Side-chain replacements in a nanobody against a Pseudonocardiaceae acyl-CoA thioesterase

Target, acyl-CoA thioesterase from Pseudonocardiaceae: MSHTLTHRVPFADTDASGRIHWSSVFRWVELAEHELLRAAGVVDVGPFPRRAAEVSYLRGLAAGDEVEIRLDVVRTGRTSVTYGWQVTRDGEVCVEGGHTVVHVDGDGRPAPWPVPAAVSPGR

Starting nanobody, numbered sequentially rather than by an antibody scheme: DVQLVESGGGVVQPGGSLRLSCVASGYTVSRSSNGWYRQAPGKEREKVAHIGLYGSPDYADSAKGRFTISRDESKNTVYLQMNSLRPEDTAAYYCRAFVFDRLRAYWGQGTLVTVSS

Backbone model:
Amino acid sequence: MSHTLTHRVPFADTDASGRIHWSSVFRWVELAEHELLRAAGVVDVGPFPRRAAEVSYLRGLAAGDEVEIRLDVVRTGRTSVTYGWQVTRDGEVCVEGGHTVVHVDGDGRPAPWPVPAAVSPGR
Amino acid sequence: DVQLVESGGGVVQPGGSLRLSCVASGYTVSRSSNGWYRQAPGKEREKVAHIGLYGSPDYADSAKGRFTISRDESKNTVYLQMNSLRPEDTAAYYCRAFVFDRLRAYWGQGTLVTVSS
């Protein structure tokens, strides 16, 4: 299961060095994740706290760069999903990582993931 | 547990070829991104090749056209085919894997490549 998002890096996503702020990639990946969830019929994104994340920054990105974000479901648990993702520029992987999301109920406790075992919308 | 074991290093003349292997255990290579890095004496470790989650390889400029990274899922192994070797390719070569369902990077112990006349 996968989702792809294209993004042109705006100046607002950069820091004083002229390269992207280290945290900007999380906003791009989260957008791709939310698009995946919405396509699966999950409209309320509130009950999906993050449990863990890891990122490797392999090449610098700057304002004006055209990137492609590919996000894949790489592990499905009863109450959690782990996504793997890559950010590429001209086919070259510039950032890669993954994160785990837990579904929670109204009391903040882990609850069954709200979509079937084919958790991501079809591609 | 997760382990990466490199092999295939050695001594070769300029223009020669070597194939490095990185045998993975404790995870499936199709569920990871994989790379080869190298470090020459007195130099910083540098990326040589990378293959993404679904097989989107990329290379350092110094390796393009000469090196090929690949995965063999049946052997749970990542390869680096190195052709047209040059003395400046002399380095310790390290396999790296980012295992997405564990959210962790792992490194092998390295294999030495020496290119000399």

All structures and outcomes described here are computed predictions, and none comes from measurement.

1. The first candidate combines Leu53Arg in CDR2 with Asp101Glu in CDR3. The binder's Leu53 hydrogen-bonds through its backbone to target Gln86, while Asp101 rests against target Arg75. Predicted affinity rises sharply, making this the current lead. Arg53 keeps the backbone bond and adds a salt bridge to target Asp72, and Glu101 lies against target Val74. Binder Tyr54 also gains a hydrogen bond to Asp72, while binder Arg31 loses one to the Val74 backbone. The new charge pair plausibly helps, although either replacement could contribute.

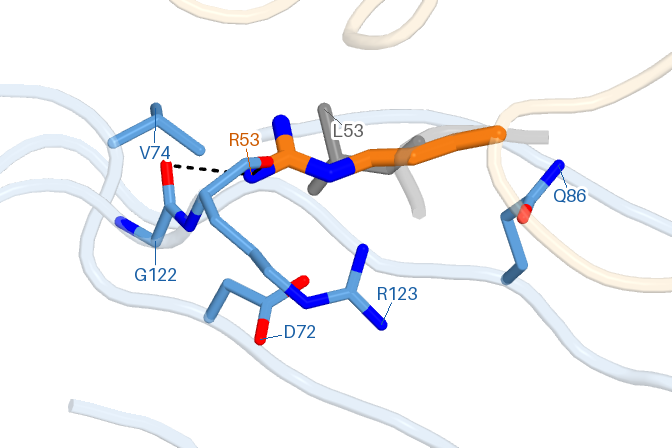
Leu53Arg near target Asp72, Val74 and Gln86, with the old side chain gray, the new one orange and target residues blue. Here and below, any dashes link polar atoms that lie close in one sampled model; the discussion ignores those that don't recur across predictions.

2. Arg31His changes a CDR1 residue that only grazes target Gly122 and Arg123, and Leu103Gly removes a CDR3 side chain seated against target Ala52, Thr82, Gly98 and His99. The result is a large predicted loss, with no reliable binding position. Stripping away the leucine's nonpolar contact seems the likelier cause, but the two effects cannot be separated.

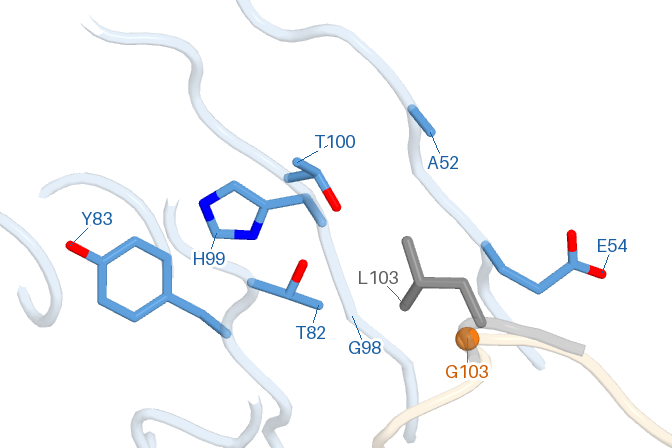
Leu103Gly, laid onto the earlier design's pose, near target Ala52, Thr82, Gly98 and His99.

3. Phe100Pro replaces a CDR3 ring that touches target Val74, Gly84, Gln86 and Gly97. Predicted affinity rises, and the replacement is kept. Pro100 touches only Val74, and binder Tyr54 now leans on Gln86, although the backbone bonds from Arg53 and Tyr54 to that residue disappear. The contacts do not explain the gain; proline may hold the loop in a favorable shape.

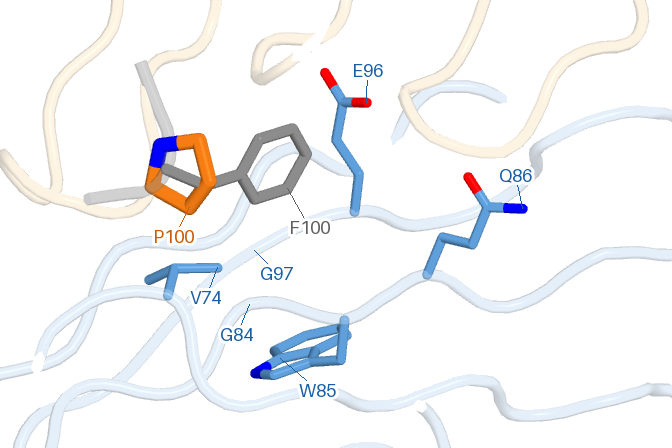
Phe100Pro beside target Val74, Gly84, Gln86 and Gly97.

4. Leu103Ile rearranges the side chain lying on target Ala52, Thr82, Gly98 and His99. Predicted affinity falls steeply. Ile103 reaches target Ala53 and Glu54 but leaves Gly98. Since both side chains are nonpolar and equal in size, shape probably matters: isoleucine branches closer to the backbone and may sit poorly over the glycine.

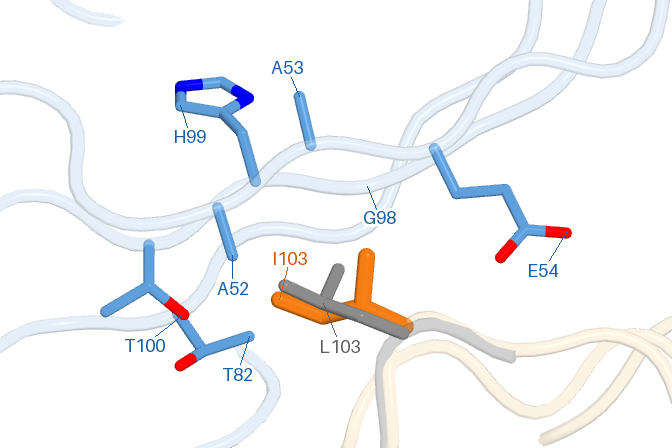
Leu103Ile among target Ala52, Ala53, Glu54, Thr82, Gly98 and His99.

5. Ser33Phe replaces a CDR1 hydrogen-bond partner of target Glu96, while Glu101Asp shortens the residue touching target Val74. This candidate suffers a large predicted loss, and its placement becomes uncertain. A phenyl ring cannot make serine's bond and may crowd the site, though the shorter acid could share the blame.

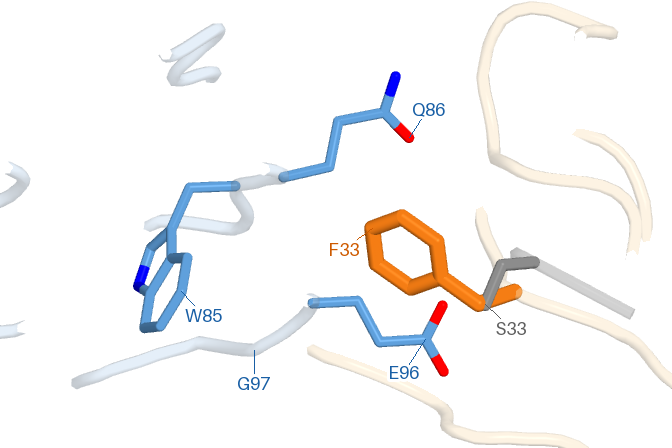
Ser33Phe near target Trp85, Gln86, Glu96 and Gly97.

6. Gly52Tyr adds a ring in CDR2, where the glycine makes only faint contact with target Gln86. Predicted affinity falls. Tyr52 meets target Leu58, Val93 and Glu96, and new polar contacts appear nearby, but binder His50 loses both its contact with Val93 and its hydrogen bond to Glu96. The ring appears to displace a useful neighbor.

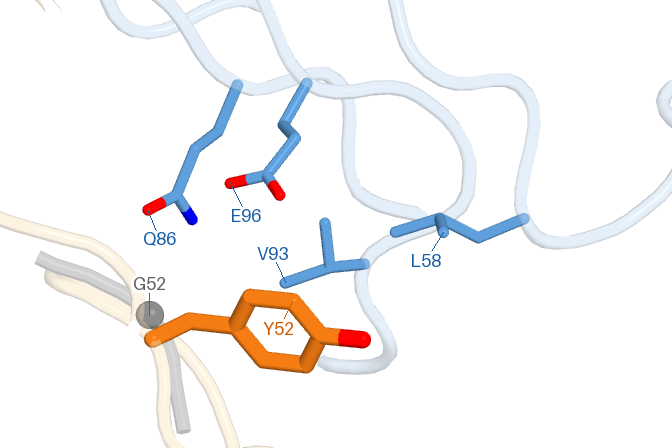
Gly52Tyr with target Leu58, Gln86, Val93 and Glu96.

7. Glu101Gly deletes the binder side chain resting on target Val74. A large predicted loss follows, and the nanobody can no longer be placed with confidence. Losing that contact and making CDR3 more flexible may both contribute.

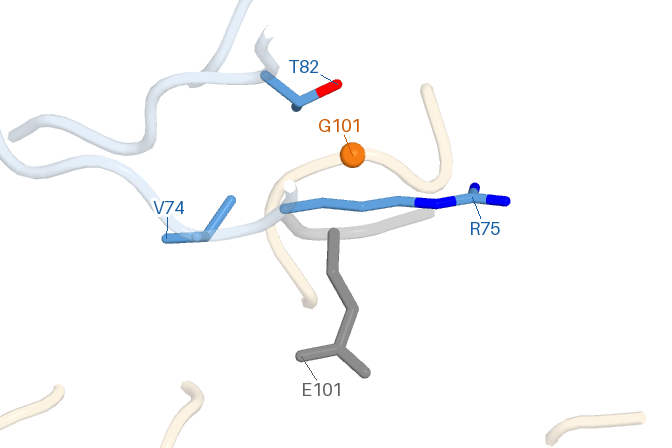
Glu101Gly, overlaid on the earlier design's pose, beside target Val74, Arg75 and Thr82.

8. Arg53Leu restores the starting residue in place of the arginine paired with target Asp72. The outcome is a predicted loss, so the current lead keeps Arg53. Leu53 contacts target Trp85 and regains the backbone bond to Gln86, but cannot form a salt bridge. This single change supports a role for the charge pair in the first candidate's gain.

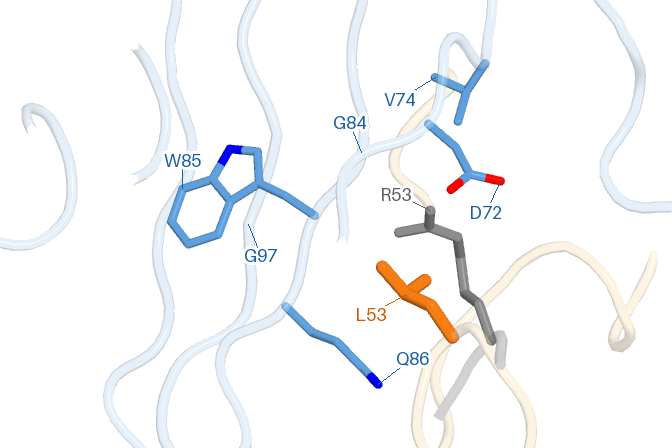
Arg53Leu near target Asp72, Trp85 and Gln86.

9. Gly52Asp puts a short acid at the CDR2 position that just brushes target Gln86. With a predicted gain, this candidate becomes the current lead. Asp52 sits against Gln86 and hydrogen-bonds to it. Unlike tyrosine, it seems small enough to add a contact without disturbing binder His50.

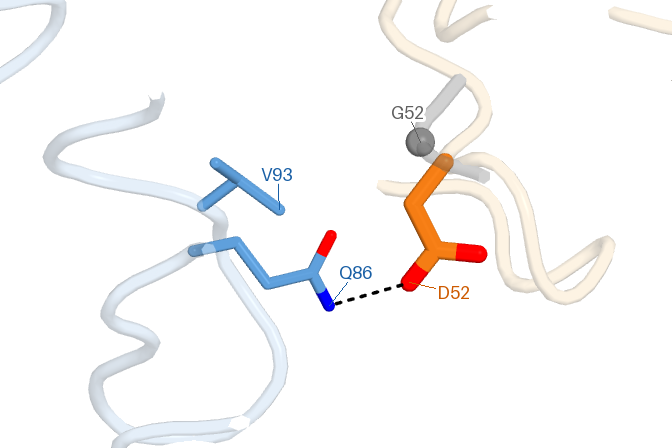
Gly52Asp beside target Gln86 and Val93.

10. Glu101Pro alters a residue that, in the current lead, touches target Val74 and forms a backbone hydrogen bond with target Arg75. Predicted affinity falls. Pro101 retains the Val74 contact but loses the bond, perhaps because proline lacks an amide hydrogen and restricts the backbone.

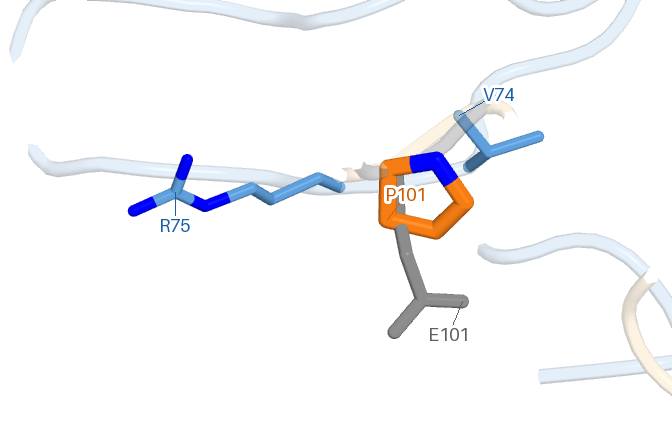
Glu101Pro next to target Val74 and Arg75.

11. Arg53Gly removes the side chain that pairs with target Asp72 and touches Gly84, and Glu101Asp shortens the one beside target Val74 and Arg75. Predicted affinity falls heavily, and no dependable complex emerges. Loss of the salt bridge probably contributes, as with Arg53Leu, but the aspartate's share is unknown.

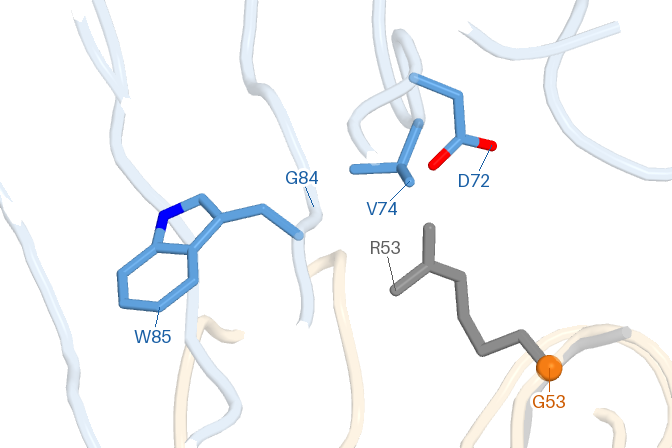
Arg53Gly, superimposed on the earlier design's pose, near target Asp72, Val74, Gly84 and Trp85.

12. Leu103Lys brings a charge to the binder position facing target Ala52, Thr82, Gly98 and His99. The predicted loss is large. Lys103 keeps all these contacts and adds a hydrogen bond to target Thr100, but comes close to target Arg75. Repulsion and the cost of partly burying a charge probably outweigh the new bond.

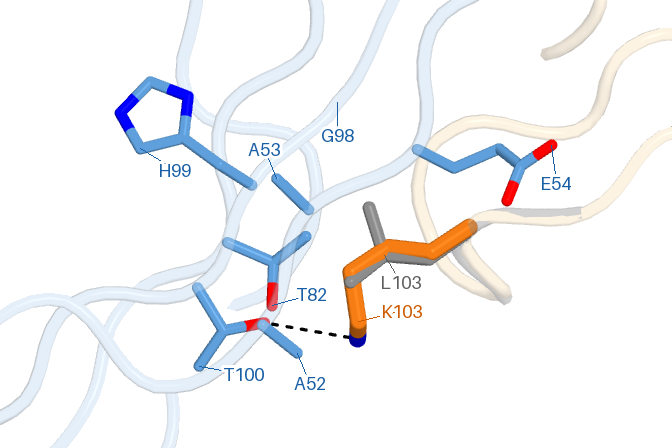
Leu103Lys among target Ala52, Thr82, Gly98, His99 and Thr100.

13. Ser33Ala removes the hydroxyl bonded to target Glu96, and Phe98Pro replaces a CDR3 ring spread over target Glu54, Glu96 and Gly97. Together they give a predicted loss. Ala33 scarcely reaches Glu96, and Pro98 retains only its contact with that residue. The missing bond, the reduced coverage or both could be responsible.

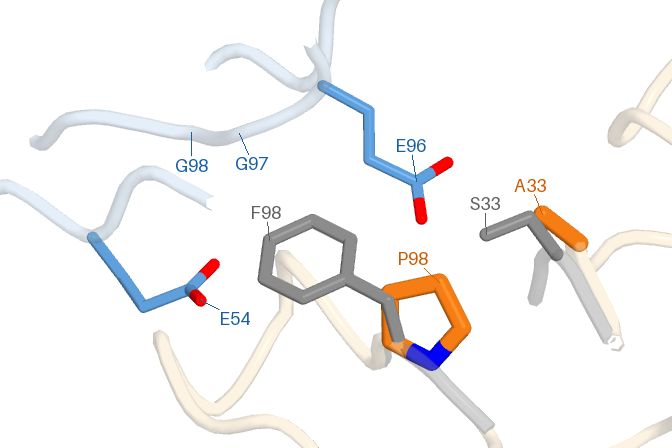
Phe98Pro and Ser33Ala with target Glu54, Glu96 and Gly97.

14. Tyr54His changes a CDR2 ring that touches target Ser2, Arg70 and Gln86 and hydrogen-bonds to Asp72. Predicted affinity is essentially unchanged, and the current lead retains tyrosine. His54 lies against Arg70 and hydrogen-bonds to it, which may offset the contacts given up.

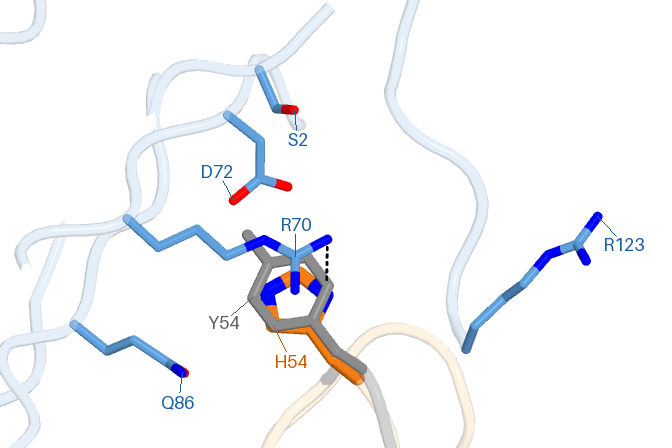
Tyr54His near target Ser2, Arg70, Asp72 and Gln86.

15. Asp58Leu neutralizes a CDR2 residue that touches the like-charged target Glu92 and hydrogen-bonds to the backbone of target Val93. Predicted affinity falls markedly. Leu58 still touches Glu92 but cannot make the bond. That bond, or aspartate's general suitability for a polar site, apparently matters more than relief from repulsion.

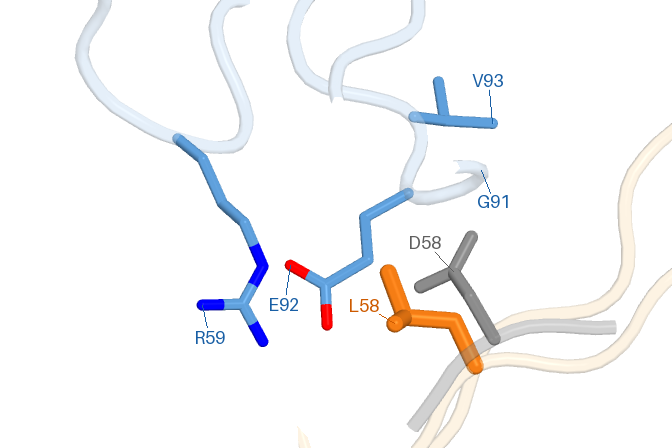
Asp58Leu beside target Arg59, Glu92 and Val93.

16. Tyr54Ile replaces the ring contacting target Ser2, Arg70, Asp72 and Gln86, while Leu103His changes the residue over target Ala52, Thr82, Gly98 and His99. The pair produces a large predicted loss and leaves the binding arrangement unresolved. The earlier sensitivity of position 103 makes histidine suspect, but isoleucine also removes the hydrogen bonding available at position 54.

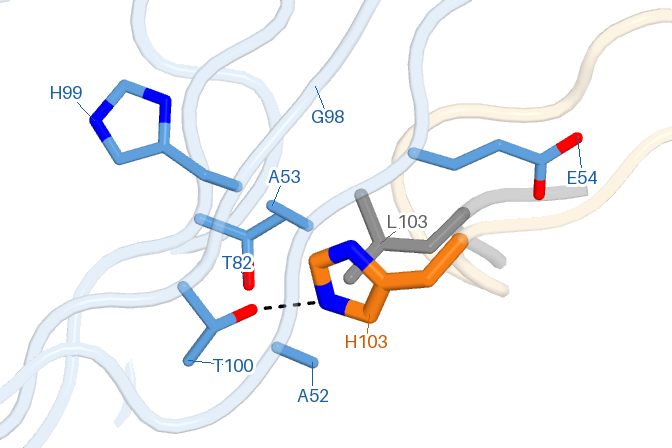
Leu103His near target Ala52, Thr82, Gly98 and His99.

The best design overall is candidate 9, which carries Gly52Asp, Leu53Arg, Phe100Pro and Asp101Glu. Its predicted affinity is far above that of the starting nanobody, and its interface is modelled with confidence.

Final sequence: DVQLVESGGGVVQPGGSLRLSCVASGYTVSRSSNGWYRQAPGKEREKVAHIDRYGSPDYADSAKGRFTISRDESKNTVYLQMNSLRPEDTAAYYCRAFVPERLRAYWGQGTLVTVSS

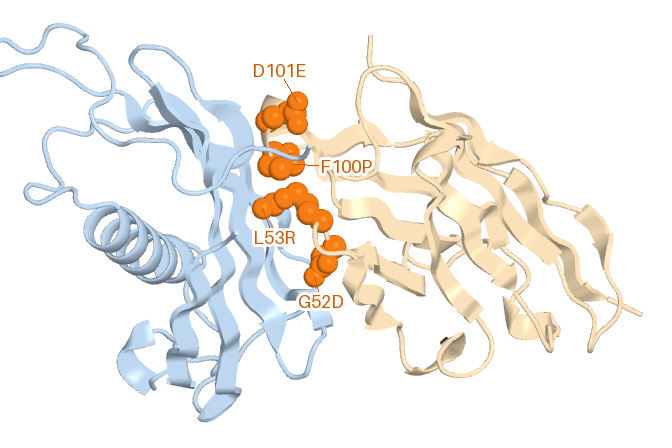
The final complex, with the target pale blue, the binder pale orange and side chains that differ from the start shown as orange spheres.

Against this largely β-strand surface, the predictions favor a polar CDR2: a short acid at binder position 52 for target Gln86, arginine at 53 for target Asp72, a hydrogen-bonding ring at 54 near target Arg70, and aspartate at 58 for the target's Val93 backbone. In CDR3 they favor proline at 100 and glutamate at 101 against target Val74, with leucine at 103 over target Ala52, Thr82, Gly98 and His99. Binder Ser33, His50, Arg96 and Phe98 surround target Glu96 and seem worth preserving, although none is tested alone.

The predictions disfavor a bulky ring at binder position 52, leucine at 53 or 58, glycine or proline at 101, and early branching or positive charge at 103. Added contacts alone are a poor guide here, since shape, charge and the survival of neighboring hydrogen bonds appear to matter more.